A binder for this site on a DUF6455 domain-containing protein from Roseobacteraceae faces a mixed surface. Tryptophan, tyrosine and aliphatic side chains lie among acidic and basic ones, so it has to cover nonpolar area without stranding charges or hydrogen-bonding groups. All structures and changes in binding described here are predictions, not measurements.

Target sequence: MKDIVTGRPPMLGPETDHYWLVQRMAKATGVDLVRAWDAGMLSSEDWAGVVTRCRGCTWTEGCGRWLDAAEGEPRGLPTPCVNRERLQRIKDALDPEAGEQTS

Starting minibinder, 88 residues: NKKMIYDKGDWRVEIEYYEDEPDEKELDELYKKYGSIPVYFINLYNKKTKKRYPPYLGKSEDLSKEEYKEIKEIAIKAADEVIKRIEQ

Co-folded model of the target and the binder:
């Protein structure tokens, strides 16, 4: 069970797993977290809250399956994601062009 | 309140960590701000892709008292693990 990607000591598992899940979710939904971080749109408190909320999520296995199925063209953030609203705000702040693209 | 910086391949790793556990007031403030107690902070920059990642925040609640005594080595191992996952 805990041997998916982590053959490492247990003290790194939950934080590392959810750090990565958030990164995957952002990529799959078009939220450029690296750019947001570089632009100062995330304080370290905000970022920590994102990962902490993800660790409290009870939809982790569903999240993984959703991410696998989202290959190709992920669009909206999934409703069960506890970080949905925060990630959406970041996405909107980074890409004001999104309103222009809706043709 | 300690800081170390080193290179690992294409990565520049900056680690900040609390050698001593925060006192009770600091723990309460940290918990209220972060929802956990971050005691080490890993900042990663990839010199080849020029990507700067949001920090990895290592949390006191994931460490035993014995592990906390090794917090510097724990943080280095966590940085290695995060890098491996990014590169996969």
């Amino acid at each position: 069970m805990k041997d998916i990607v982590t053959g490492r000591p247990p003290m790194l598992g939950p934080e590392t797993d959810h750090y990565w899940l958030v990164q995957r979710m952002a990529k799959a939904t078009g939220v450029d977290l690296v750019r947001a971080w570089d632009a100062g749109m995330l304080s370290s408190e905000d970022w920590a809250g994102v990962v902490t909320r993800c660790r409290g999520c009870t939809w982790t296995e569903g999240c993984g399956r959703w991410l696998d199925a989202a290959e190709g063209e992920p669009r909206g953030l999934p409703t069960p994601c506890v970080n949905r609203e925060r990630l959406q705000r970041i996405k909107d702040a980074l890409d004001p062009e999104a309103g222009e693209q809706t043709s | 309140n300690k800081k170390m910086i080193y290179d690992k391949g294409d990565w520049r790793v900056e680690i900040e960590y609390y050698e001593d556990e925060p006192d009770e007031k600091e723990l309460d403030e940290l918990y209220k701000k972060y929802g956990s107690i971050p005691v080490y902070f890993i900042n990663l920059y990839n010199k080849k892709t020029k990507k700067r990642y949001p920090p990895y925040l290592g949390k006191s609640e994931d460490l035993s008292k014995e592990e906390y005594k090794e917090i510097k080595e724990i943080a280095i191992k966590a940085a290695d693990e995060v890098i491996k996952r990014i590169e996969q």

Each round makes replacements in the binder's parent sequence, the best design so far, and is compared with it.

## Round 1: P55R/E67I/R85W

Binder P55 rests against target W37 and W47, E67 has no steady contact, and R85 pairs with target D17 while leaning on W20. Judged against the parent sequence, P55R/E67I/R85W is predicted to bind far more weakly. No reliable pose emerges. Putting a charge against the tryptophans is a plausible cause, though the replacements cannot be separated.

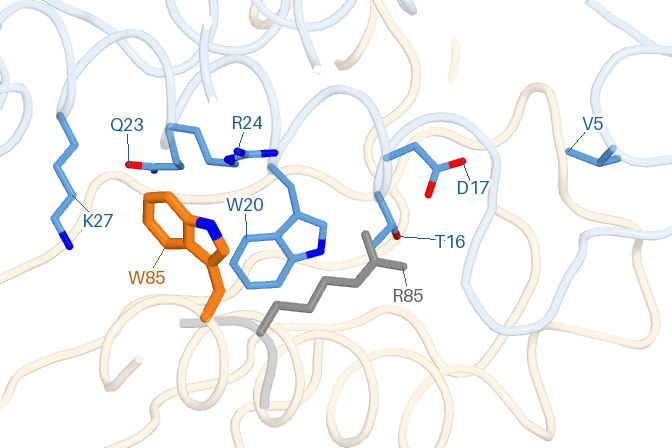
R85W near target D17 and W20, with the old side chain gray, the new one orange and target residues blue. The close-ups each come from a single predicted structure, whose polar contacts are dashed; only those that persist from model to model count as bonds in the text.

## Round 2: K59N/I74V/R85L

Binder K59 pairs with target E15 and hydrogen-bonds to T52, but sits near the like-charged R55. I74 touches target M11, and R85 meets target D17 and W20. When K59N/I74V/R85L is modeled, the complex is about as stable as before, so the parent sequence stays. In a shifted pose, N59 hydrogen-bonds to target E15, L85 still covers W20, and V74 makes no steady contact. The lost salt bridges may be dispensable, or offset by relieved repulsion.

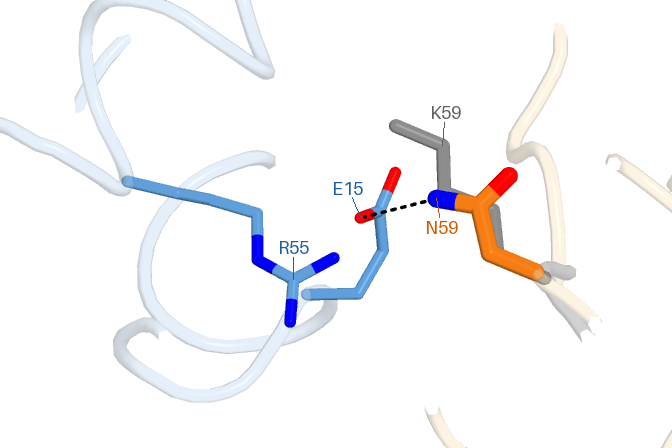
K59N with target E15 and R55, the old binder laid onto the new pose.

## Round 3: N43Y/K59S

Binder N43 has no steady partner, while K59 lies between the opposite charges of target E15 and R55. When N43Y/K59S is introduced, predicted binding improves, and this becomes the parent sequence. The pose shifts, Y43 meets target W37, and S59 hydrogen-bonds to both E15 and R55. A hydroxyl can donate to one and accept from the other, which may suit this spot, although the tyrosine could also contribute.

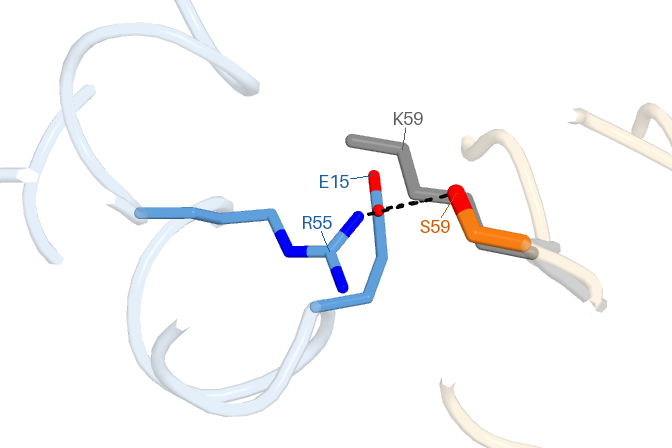
K59S with target E15 and R55, the old binder laid onto the new pose.

## Round 4: P54S

Binder P54 nestles among target L33, V34, W37 and W47, its backbone hydrogen-bonded to Y19. Given P54S, the variant is expected to fall far short of the parent sequence. It finds no convincing pose. Proline probably both fills this nonpolar hollow and stiffens the binder loop, and serine does neither well.

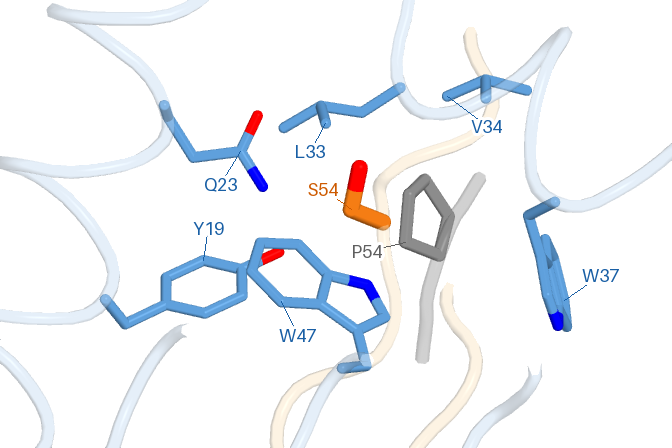
P54S among target Y19, L33, V34, W37 and W47.

## Round 5: E24S/P54K/P55K

Binder E24 lacks a steady contact, whereas P54 and P55 both lie against target W37 and W47. Carrying E24S/P54K/P55K, the binder forms a far weaker predicted interaction. Its placement is uncertain. Flexible, charged lysines seem poor substitutes for compact rings on this hydrophobic patch.

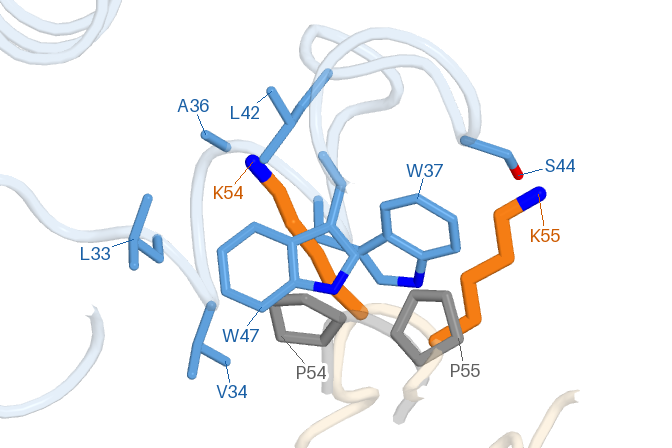
P54K/P55K near target V34, W37 and W47, the variant laid onto the earlier design's pose.

## Round 6: K51R/R52M

Binder K51 touches target V34, and R52 now forms a salt bridge with target D38. Relative to the parent sequence, K51R/R52M confers diminished binding in the model. R51 keeps the valine contact, while M52 lies on target W37 and hydrogen-bonds to D38 only through its backbone. Leaving that carboxylate without a polar side chain from position 52 may be the cost.

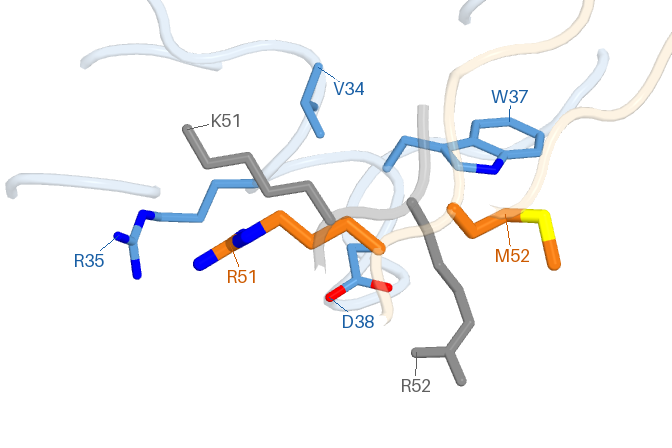
K51R/R52M beside target V34, W37 and D38.

## Round 7: R52S

R52S alone replaces the binder arginine that pairs with target D38. When it is modeled, the complex is essentially unaffected, and the arginine is retained. S52 hydrogen-bonds to target D38 through both side chain and backbone, suggesting that a neutral donor can stand in for the charge.

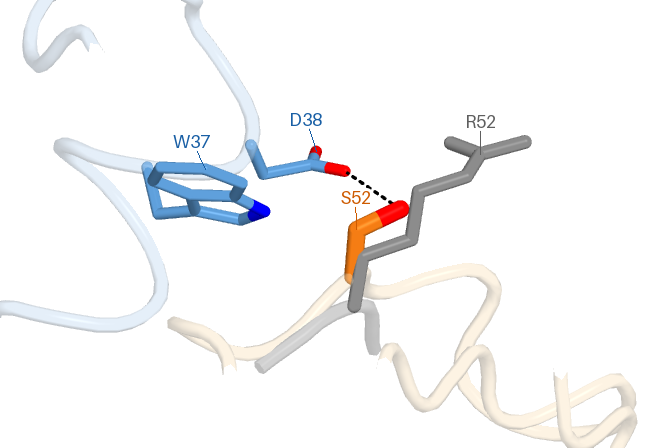
R52S beside target W37 and D38.

## Round 8: E24Y/P54Y

Binder E24 has no regular partner, and P54 occupies the hollow by target L33 and W47. With E24Y/P54Y introduced, predicted binding is greatly weakened. No pose can be trusted. Tyrosine offers ample nonpolar surface, so the trouble may be its bulk or the loss of proline's backbone constraint.

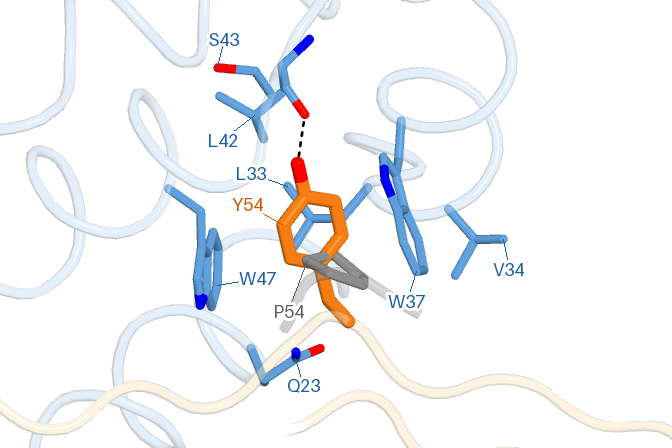
P54Y among target L33, V34, W37 and W47.

## Round 9: Y34Q/Y53V/R85Y

Binder Y34 covers target S44, E45 and A48. Y53 touches target V34 and makes a backbone hydrogen bond to W37, and R85 rests on target W20. Given Y34Q/Y53V/R85Y, binding is expected to fall well below that of the parent sequence. The model yields no dependable complex. Removing both tyrosines could strip packing from around the proline loop, but no single replacement can be blamed.

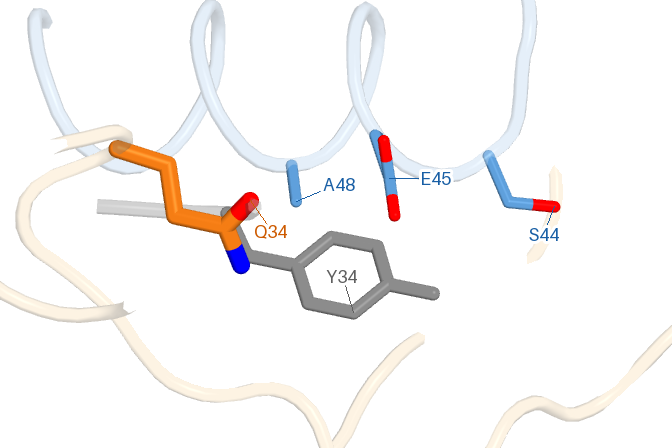
Y34Q near target S44, E45 and A48.

## Round 10: P54K/Y56H/D62E

Binder P54 fills the target's hollow, and Y56 lies along target E15, T16 and Y19. D62 pairs with target R55 and hydrogen-bonds to the E15 backbone. Carrying P54K/Y56H/D62E, the binder is predicted to interact far more weakly. It has no credible pose, like every variant so far lacking P54, so little can be inferred about the histidine or glutamate.

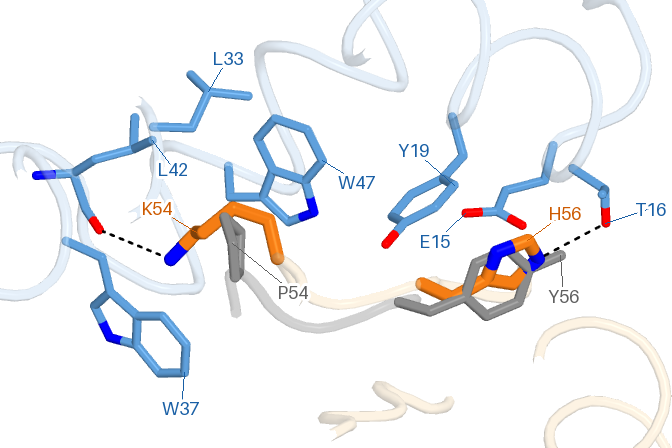
P54K/Y56H near target E15, T16, Y19, W37 and W47.

## Round 11: S36T/D62G/V82I

Binder S36 hydrogen-bonds to target T52, D62 engages target E15 and R55, and V82 touches target W20. Against the parent sequence, S36T/D62G/V82I confers poorer computed binding. The pose shifts, with T36 simply resting on target T52, G62 grazing D3, G7 and R8, and I82 losing steady contact. Binder S59 also releases target R55, so the polar network there may depend on the aspartate.

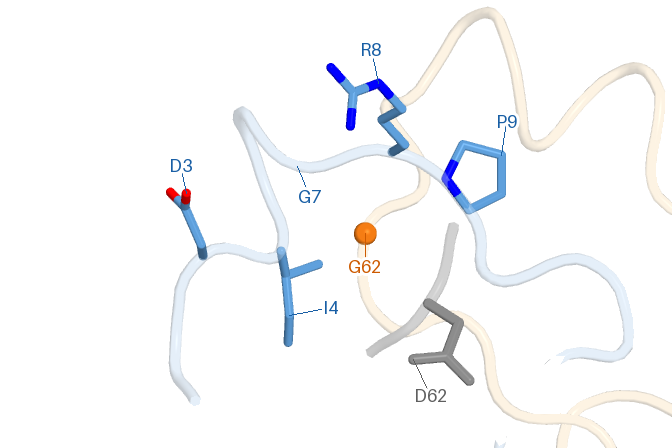
D62G near target D3, G7 and R8, the old binder laid onto the new pose.

## Round 12: Y43L/R52N/I86F

Binder Y43 touches target W37, R52 pairs with target D38, and I86 contacts target W20. When Y43L/R52N/I86F is modeled, the complex is greatly stabilized, and all three enter the parent sequence. L43 has no steady contact, N52 hydrogen-bonds to target D38 by side chain and backbone, and F86 spreads across target Y19, W20 and Q23. Binder K51 now reaches target D38 too. The broader aromatic packing is an attractive explanation, but is not isolated here.

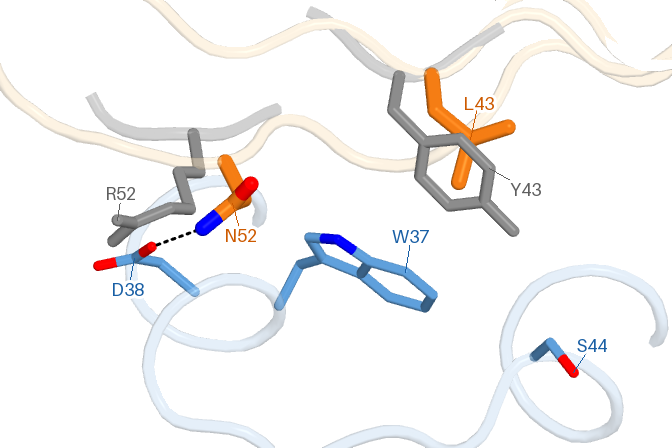
Y43L/R52N near target W37, D38 and S44.

## Round 13: I37T/F86Q

Binder I37 just brushes target R8, while F86 covers target Y19, W20 and Q23. When I37T/F86Q is introduced, modeled binding weakens. T37 has no steady partner, Q86 only skims the patch, and binder S59 loses its hydrogen bonds to the target. A flexible amide probably covers those rings less well than phenylalanine does.

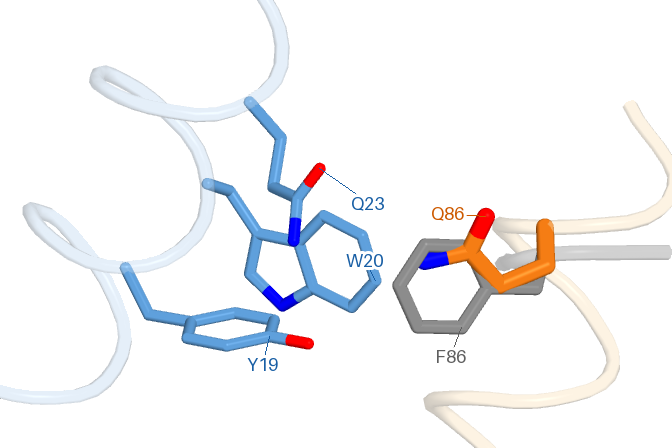
F86Q beside target Y19, W20 and Q23.

## Round 14: K51E

Binder K51 lies against target V34 and D38. Given K51E, the variant is expected to fall short of the parent sequence. E51 keeps the valine contact but no longer touches target D38. Repulsion between carboxylates is the likely reason, even though the lysine formed no salt bridge.

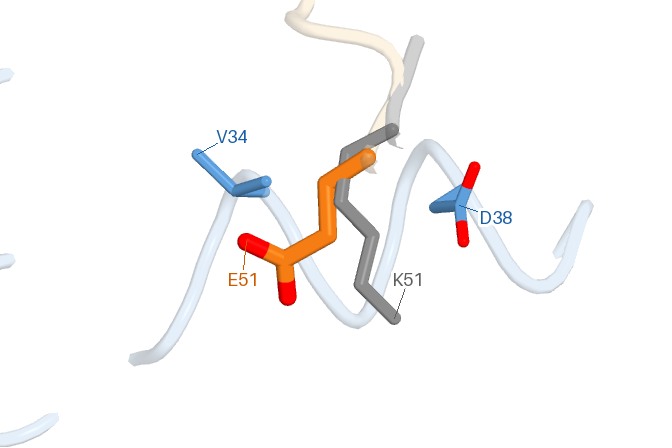
K51E beside target V34 and D38.

## Round 15: Y56N/E61Y

Binder Y56 spans target E15, T16 and Y19, hydrogen-bonding to T16, and E61 touches target K2. Carrying Y56N/E61Y, the binder makes a much weaker computed interaction. N56 retains only target Y19, and Y61 lies against target R8. Asparagine seems too short to do the tyrosine's job, and losing an acid near the target's basic residues may add to the damage.

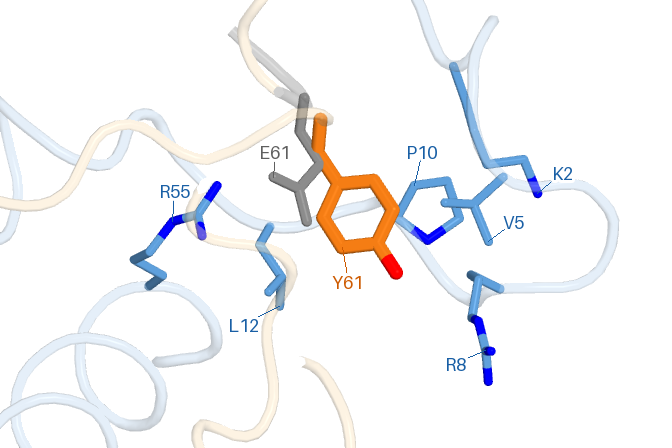
E61Y near target K2, R8, P10 and R55.

## Round 16: K65R

Binder K65, in the second helix, has no steady target contact. Judged against the parent sequence, K65R confers improved predicted binding and is carried forward. R65 only grazes target I4 and V5, and binder Y56 loses a hydrogen bond to target T16. These contacts do not explain the gain.

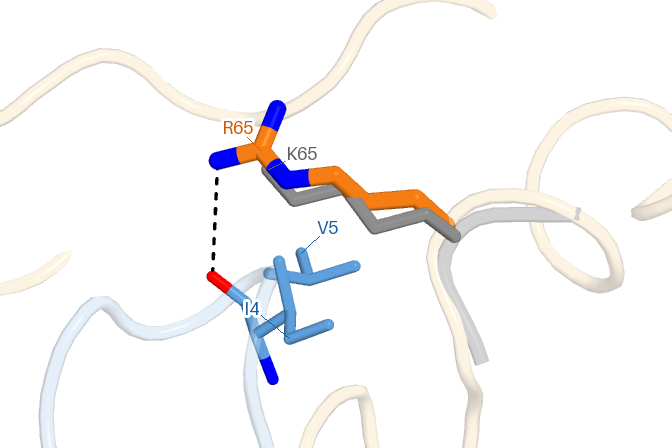
K65R near target I4 and V5.

## Round 17: D62L

Binder D62 pairs with target R55, hydrogen-bonds to the E15 backbone, and binds K2 through its own backbone. When D62L is modeled, the complex is strongly destabilized. L62 merely leans on target E15. Leucine is similar in shape but cannot make the carboxylate's polar bonds, which argues that they matter.

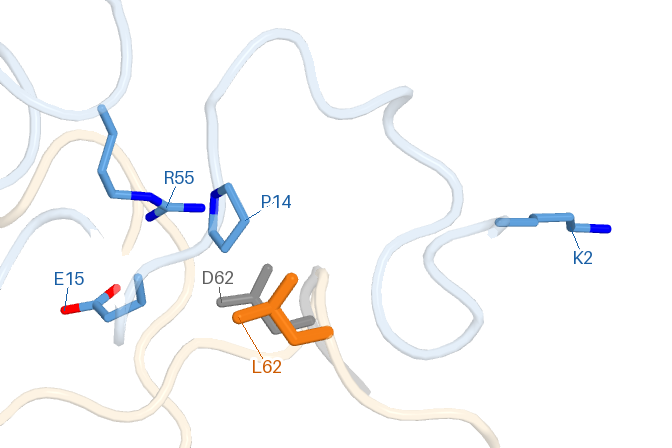
D62L among target K2, P14, E15 and R55.

## Round 18: E21W/L27T/L63Q

Binder E21 touches target V5, L27 touches target T6, and L63 brushes target D3 and V5. With E21W/L27T/L63Q in place, predicted binding is weakened. The pose shifts, W21 reaches target M1, and neither T27 nor Q63 holds a steady contact. The leucines may help seat the target's N-terminal segment, though the tryptophan could equally be disruptive.

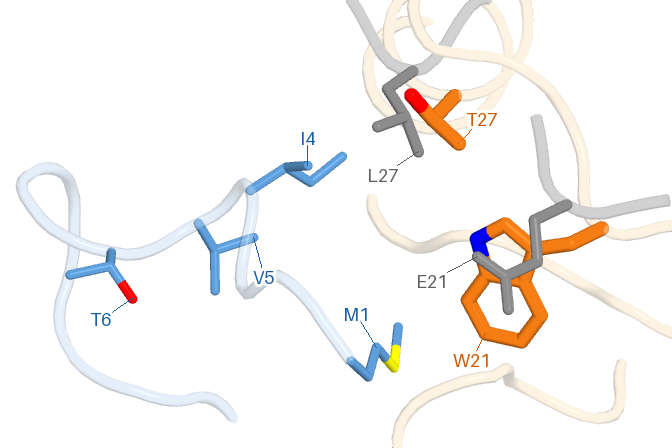
E21W/L27T near target M1, V5 and T6.

## Round 19: E21D/K51V/F86L

Binder E21 meets target V5, K51 meets target V34 and D38, and F86 covers target Y19, W20 and Q23. Given E21D/K51V/F86L, the variant is expected to bind far less well than the parent sequence. D21 loses steady contact, V51 keeps only target D38, and L86 keeps only W20. Each side chain is smaller, so the penalty may be cumulative lost packing.

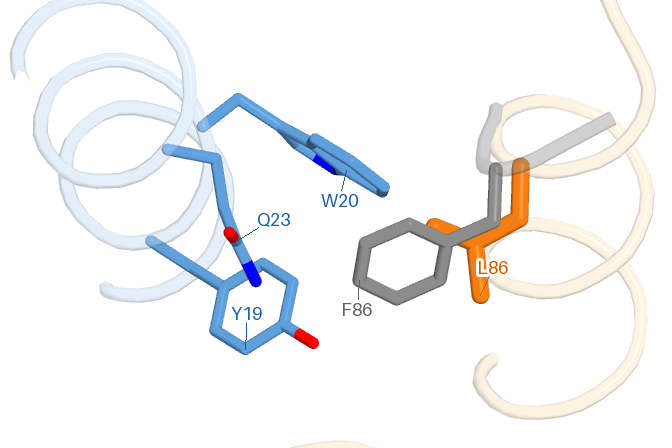
F86L beside target Y19, W20 and Q23.

## What the target asks of a binder

The best design is that of round 16, predicted to bind far better than the start. Its net replacements are N43L/R52N/K59S/K65R/I86F.

Final sequence: NKKMIYDKGDWRVEIEYYEDEPDEKELDELYKKYGSIPVYFILLYNKKTKKNYPPYLGSSEDLSREEYKEIKEIAIKAADEVIKRFEQ

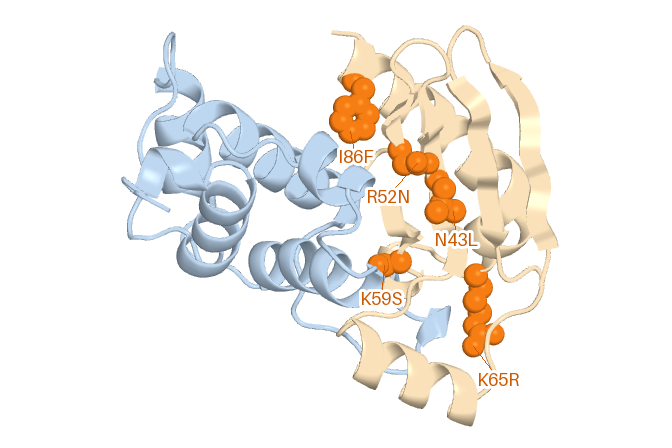
The final complex, with the target pale blue, the binder pale orange and side chains that differ from the start as orange spheres.

The predictions favor a compact, rigid loop against target L33, V34, W37 and W47. Binder P54 has the most direct support, while the case for P55 and the tyrosines at 34, 53 and 56 rests on combined replacements. Combined replacements likewise point to an aromatic ring at binder position 86, over target Y19, W20 and Q23.

Around this core, the predictions favor aspartate at binder position 62 for target R55 and the E15 backbone, with a small hydroxyl at 59 between those target residues. Target D38 appears to suit a hydrogen-bond donor at binder position 52, not necessarily charged, and lysine at 51. Arginine is preferred at 65, for reasons that remain unclear.

They argue against replacing the binder's prolines, shrinking its interface aromatics, putting an acid at 51 beside target D38, or trading the carboxylate at 62 for a hydrocarbon.